Side-chain swaps in a nanobody against an Enterobacteriaceae adhesin

The target is an adhesin from Enterobacteriaceae: MKKIVLGLTLLASAFNVMAIGHCDKVIVEDSILNTGEITSQGVSKYPLEFLENGNLMMIKMHGVNFDFQTSPVRNDKWKEGDKMQMRTGLIETSEASNQLIYIKDGETYSGIQMVIKVSGKQRSLMGVDCVVDSE

The starting nanobody, numbered sequentially along the chain, is: QVQLVESGGGSVQAGGSLRLSCAASGYTFSILTIAWFRQAPGKGDERVAVIRRYSDRTNYADSVKGRFTISQDNAKNTVYLQMNSLKPEDTALYYCASVRITLSNRLETNWGQGTQVTVSS

All structures and binding effects here are computed predictions, not measurements.

1. Does L103N raise, lower or preserve predicted binding? It raises it. In the binder's CDR3, leucine lies against target E29, whereas asparagine hydrogen-bonds to it and adds a backbone hydrogen bond with target Q122. An amide probably suits that charged neighbour better than a hydrocarbon does. This mutant becomes the template, the best design so far, on which new swaps are made and judged.

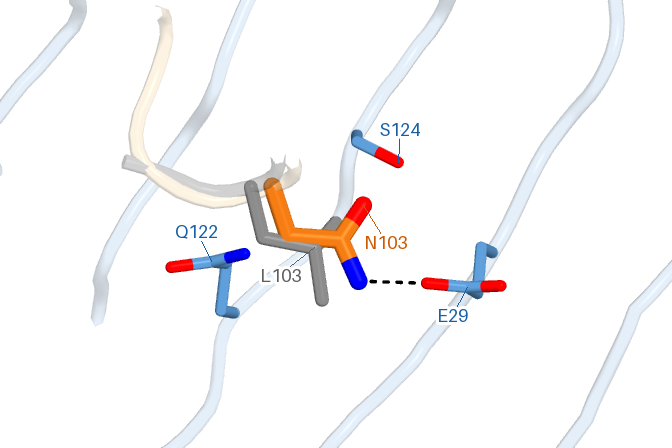
L103N beside target E29, Q122 and S124, with the old side chain gray, the new one orange and target residues blue. The close-ups each come from a single predicted structure, whose polar contacts are dashed; the text goes by what most predictions agree on, which may be fewer bonds.

2. What does Y54R do to the binder's predicted affinity? It lowers it sharply. The CDR2 tyrosine rests on target K25, I27 and V128, and with arginine the binder has no reliable placement. A positive charge may be unwelcome beside a lysine and two hydrophobic side chains. The template keeps Y54.

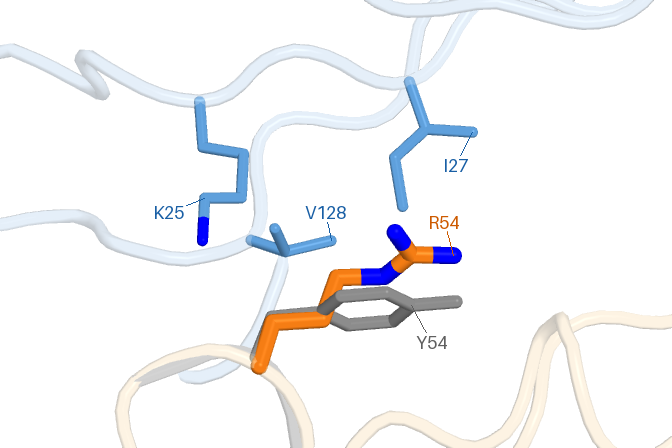
Y54R laid onto the template's pose, with target K25, I27 and V128.

3. Is I101F predicted to strengthen or weaken binding? Neither; it stays about the same. The binder's CDR3 isoleucine touches target I101, I103 and Q113, and phenylalanine extends that reach to Y102, G111, I112 and M126. Losses elsewhere, including the salt bridge from binder R47 to target D105, may cancel the gain. The template is unchanged.

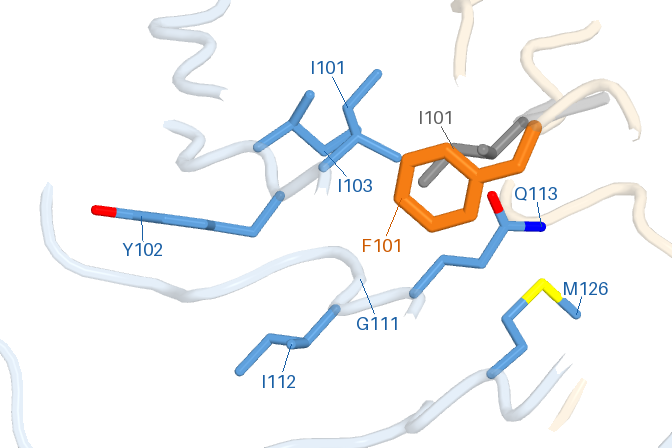
I101F among target I101, I103, G111, Q113 and M126.

4. Does F29P/T33Y/I101F/N105A raise, lower or preserve modelled binding? It raises it. In CDR1, proline only grazes target I27, where phenylalanine packed, while Y33 adds target M84 and S110 to threonine's contact with W78. In CDR3, F101 spreads across the target's strands, and A105 gives up hydrogen bonds to target L100 and Q113 for a light touch. The new aromatic packing may outweigh the losses, but no single swap can take the credit. All four enter the template.

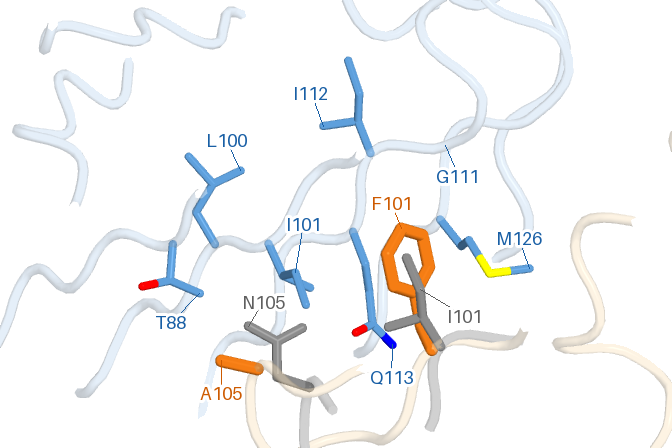
I101F/N105A with target T88, L100, I101, Q113 and M126.

5. What does A105W do to computed affinity? It lowers it. The CDR3 alanine just brushes target T88, Q99, L100 and I101, while tryptophan presses against T88, L90 and Q99. Fuller contact does not help, perhaps because the loop has little room for a large ring here. A105 stays.

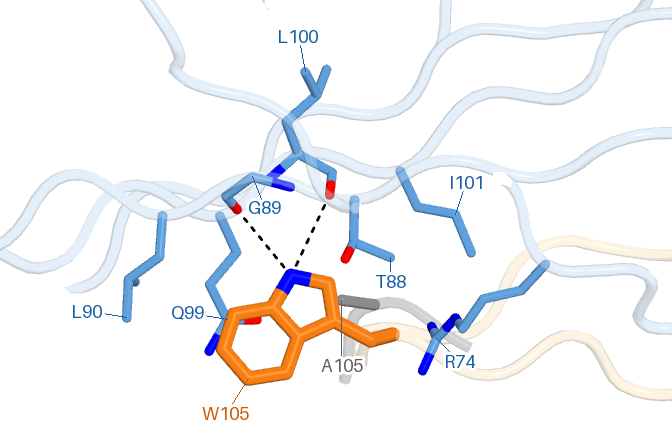
A105W near target T88, L90, Q99 and I101.

6. Is Y54W expected to strengthen or weaken binding? Neither; the prediction barely moves. Tryptophan loses tyrosine's contact with target K25 but still covers I27 and V128, which suggests that another ring can serve this hydrophobic patch. The template retains tyrosine.

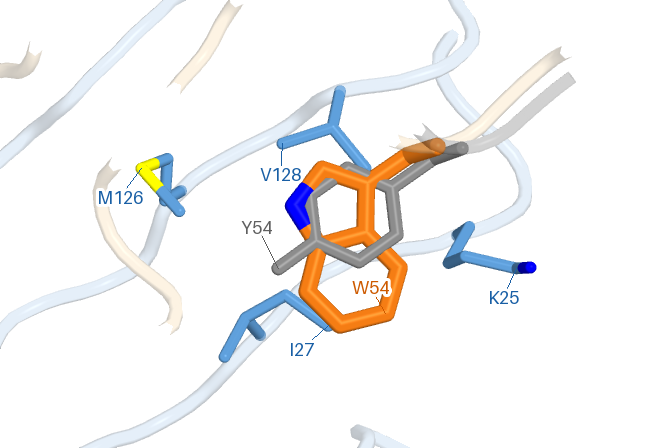
Y54W with target K25, I27, M126 and V128.

7. Does R52H raise, lower or preserve predicted binding? It raises it. The CDR2 arginine only skims target T108 and S110, whereas histidine sits against S110 and hydrogen-bonds to its backbone. Binder Y33 also gains a hydrogen bond to that serine, though binder D45 loses its salt bridge to target K79. The compact polar ring seems to fit this strand better, and H52 joins the template.

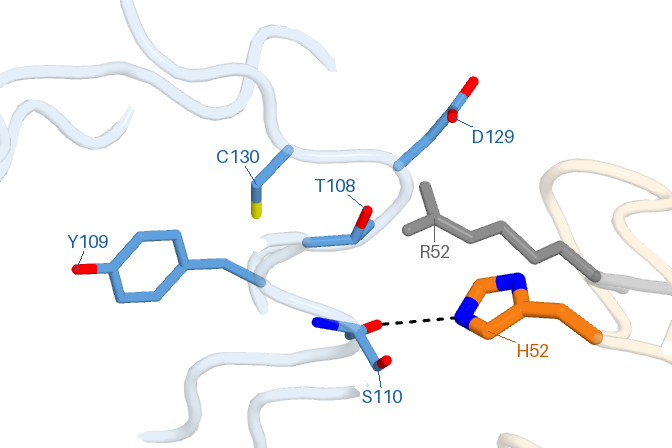
R52H beside target T108, Y109 and S110.

8. What does A105Y do to modelled affinity? It lowers it greatly. Tyrosine packs against target Q99, L100 and I101, which alanine scarcely meets, and nearby binder N103 loses its hold on target Q113 and V115. As with tryptophan, bulk appears to fit poorly at this point in CDR3. The swap is dropped.

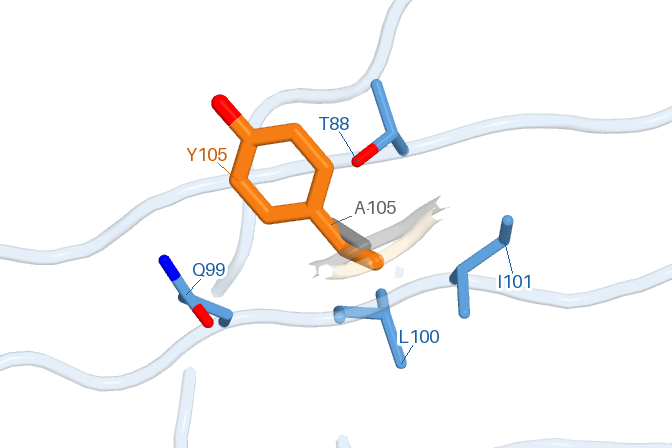
A105Y with target T88, Q99, L100 and I101.

9. Is H52Y/Y54M/F101L/R106K predicted to strengthen or weaken binding? It is predicted to weaken it. The binder docks differently: Y52 meets target I103 and M126 in place of S110, M54 keeps target I27 but leaves V128, and L101 reaches only target Q99 and I101. In CDR3, K106 lacks even arginine's faint contact. With the whole pose changed, the blame cannot be divided, and the template stands.

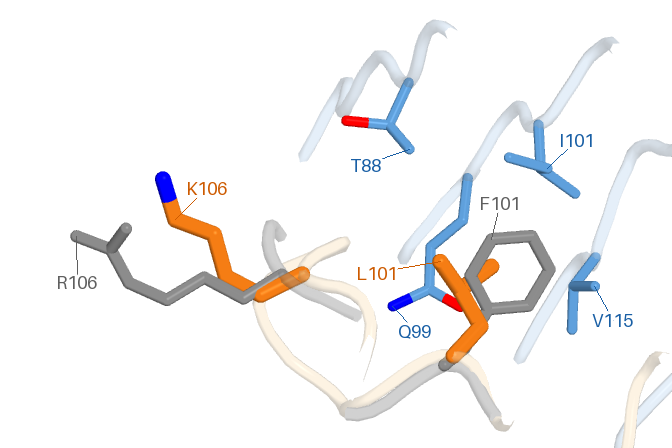
F101L/R106K with target T88, Q99, I101 and V115, the old binder laid onto the new pose.

10. Does Y54F/N59I/S104F/L107G raise, lower or preserve computed binding? It lowers it steeply. No dependable pose emerges, so only the old contacts offer clues. Binder Y54 covers target I27 and V128, binder N59 and S104 touch little or nothing, and CDR3's L107 lies on target K77, M86, I101 and I103. Glycine would remove that packing and loosen the loop, a plausible cause that this mutant does not isolate. None of the swaps is kept.

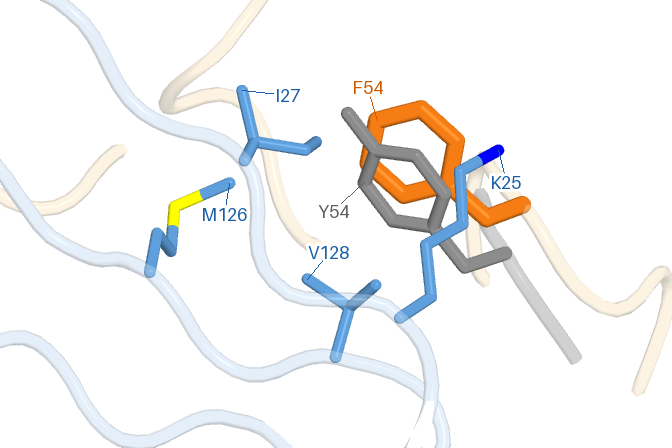
Y54F laid onto the template's pose, near target K25, I27, M126 and V128.

11. What does Y33K/H52R/V99L/F101L do to predicted affinity? It lowers it by a wide margin. Binder K33 forms a salt bridge with target D105, but positions 33 and 52 both lose their hydrogen bonds to target S110. In CDR3, L99 keeps valine's contact with target W78, while L101 loses target G111 and I112. The new charge pair apparently cannot make up for the losses, and the template remains as it was.

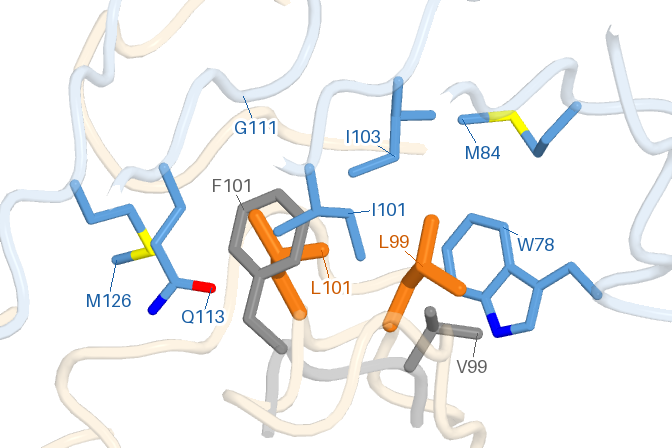
V99L/F101L with target W78, I101, I103, Q113 and M126.

12. Is Y54H expected to strengthen or weaken binding? Neither; it is expected to hold steady. Histidine stays on target V128 and trades packing against I27 for a hydrogen bond to K25, while polar contacts elsewhere rearrange. Tyrosine, tryptophan and histidine all serve where arginine does not, so a flat ring may be what matters. The template keeps Y54.

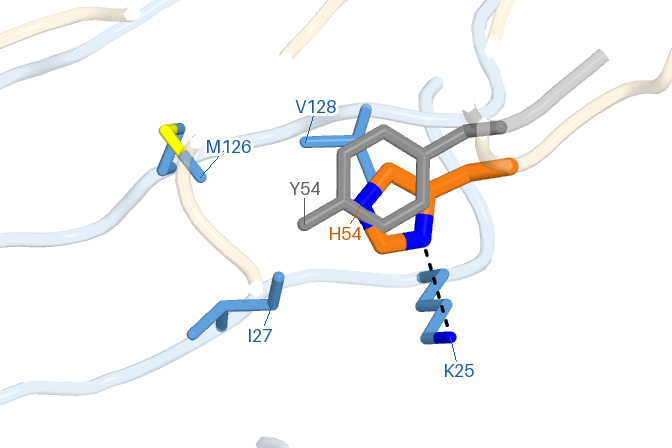
Y54H beside target K25, I27, M126 and V128.

13. Does N103E raise, lower or preserve modelled binding? It lowers it severely. In the template, N103 hydrogen-bonds to target Q113, touches V115 and Q122, and makes a backbone hydrogen bond with K117. The glutamate mutant cannot be placed with confidence. Repulsion from nearby target E29 could explain why an acid fares so badly where neutral leucine and asparagine both allow docking. N103 stays.

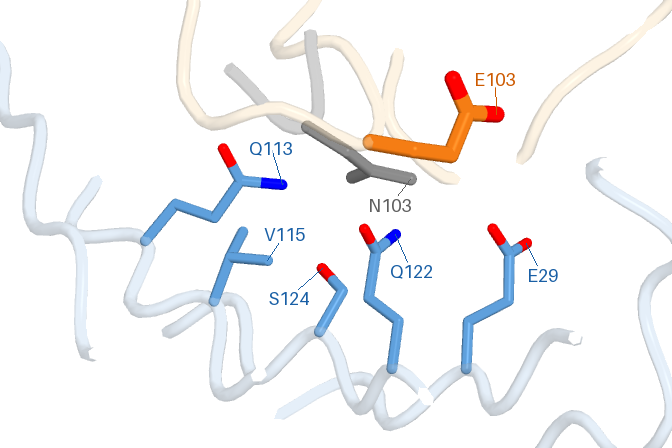
N103E with target E29, Q113, V115 and Q122.

14. What does S98R do to computed affinity? It lowers it sharply. The CDR3 serine only grazes target W78, and arginine finds no lasting contact. Binder A35 comes off W78, and the hydrogen bonds around target S110 shift. Direct contacts do not explain so large a drop, though the long charged side chain may disturb the binder's own loop. The swap is discarded.

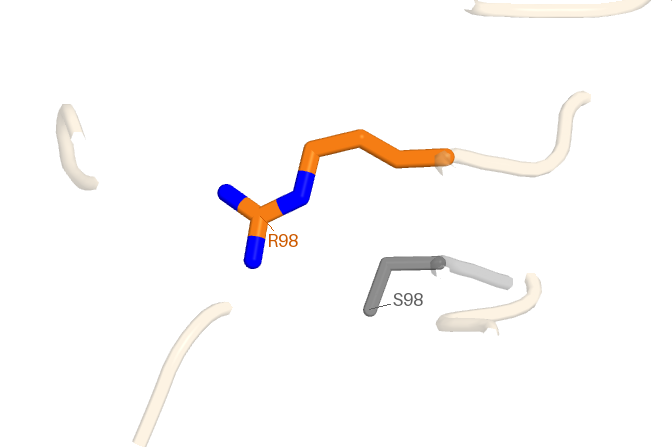
S98R, with no target residue close enough to be drawn.

15. Is Y54W/R57Y/F101L/A105L predicted to strengthen or weaken binding? It is predicted to weaken it greatly. No trustworthy pose results. In CDR2, R57Y removes an arginine that forms a salt bridge with target D105 and a hydrogen bond with T108. F101L shrinks a broadly packed side chain, and A105L adds bulk where larger residues have fared poorly. Y54W alone is neutral on an earlier template, so the other three are likelier causes. The template is unchanged.

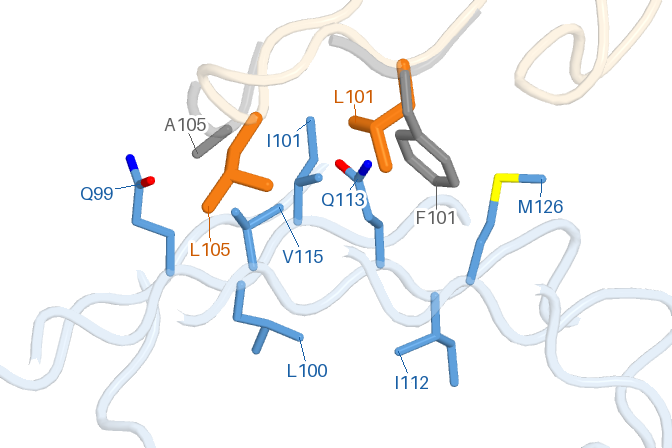
F101L/A105L laid onto the template's pose, with target Q99, I101, Q113, V115 and M126.

16. Does V99L raise, lower or preserve predicted binding? It raises it. Like valine, leucine rests on target W78, and its longer reach may seat the binder better against that ring. Binder Y33 gains packing with target I103 and a hydrogen bond to D105, and binder D45 forms a salt bridge with target K77. The drop in mutant 11 therefore probably stems from the accompanying swaps. L99 enters the template.

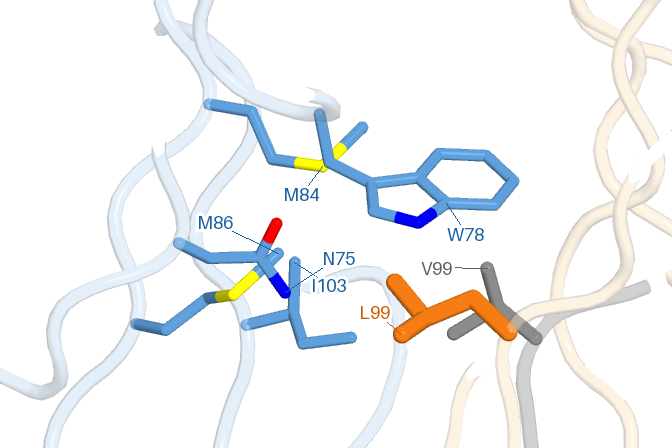
V99L near target W78, M84, M86 and I103.

17. What does T109I do to modelled affinity? Nothing meaningful. The CDR3 threonine both touches and hydrogen-bonds to target W78, while isoleucine gives up the bond and lies against K77 as well as W78. Binder D45 also loses its salt bridge, so added packing seems to balance lost polar contacts. T109 stays.

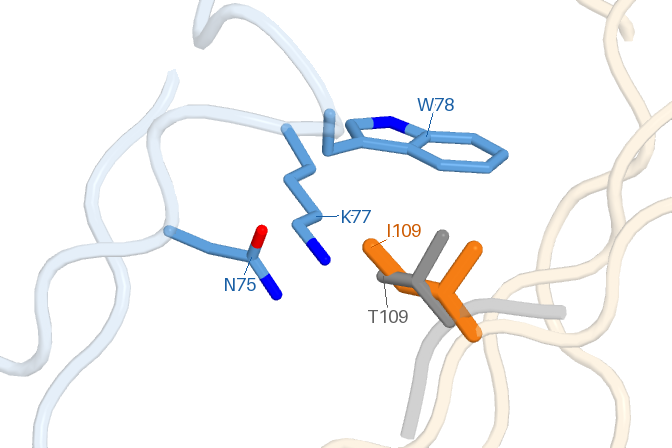
T109I beside target N75, K77 and W78.

The best design overall is mutant 16, which carries F29P/T33Y/R52H/V99L/I101F/L103N/N105A and is predicted to bind far better than the starting nanobody: QVQLVESGGGSVQAGGSLRLSCAASGYTPSILYIAWFRQAPGKGDERVAVIHRYSDRTNYADSVKGRFTISQDNAKNTVYLQMNSLKPEDTALYYCASLRFTNSARLETNWGQGTQVTVSS

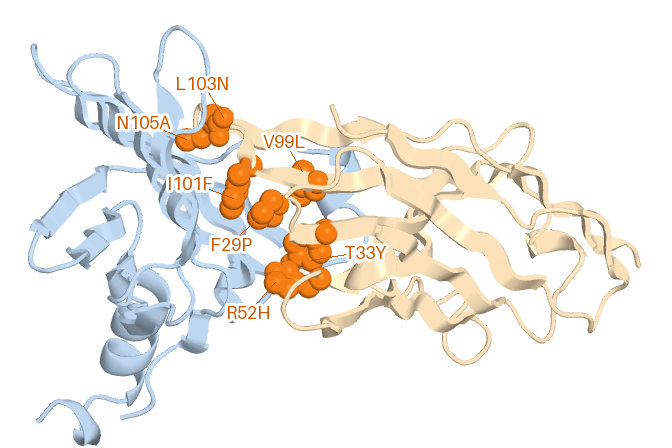
The final complex, with the target pale blue, the binder pale orange and side chains that differ from the start as orange spheres.

Against this target, the predictions favor hydrophobic packing in two main areas. Binder Y33, A35, A97, L99 and T109 gather around target W78, with leucine preferred to valine at 99. Binder F101 and L107 cover the strand surface around target I101, although phenylalanine alone brings no predicted gain. Around these areas, the favored binder has histidine at 52 to hydrogen-bond with target S110, an aromatic ring at 54 beside target I27 and V128, a neutral amide at 103 and a small residue at 105.

The predictions argue against arginine at binder positions 54 and 98, glutamate at 103 and large rings at 105. Mutants carrying F101L or L107G also fare poorly, though always alongside other swaps. A larger side chain that touches more of the target is not favored for that reason alone, so each swap is best judged together with the contacts it costs elsewhere.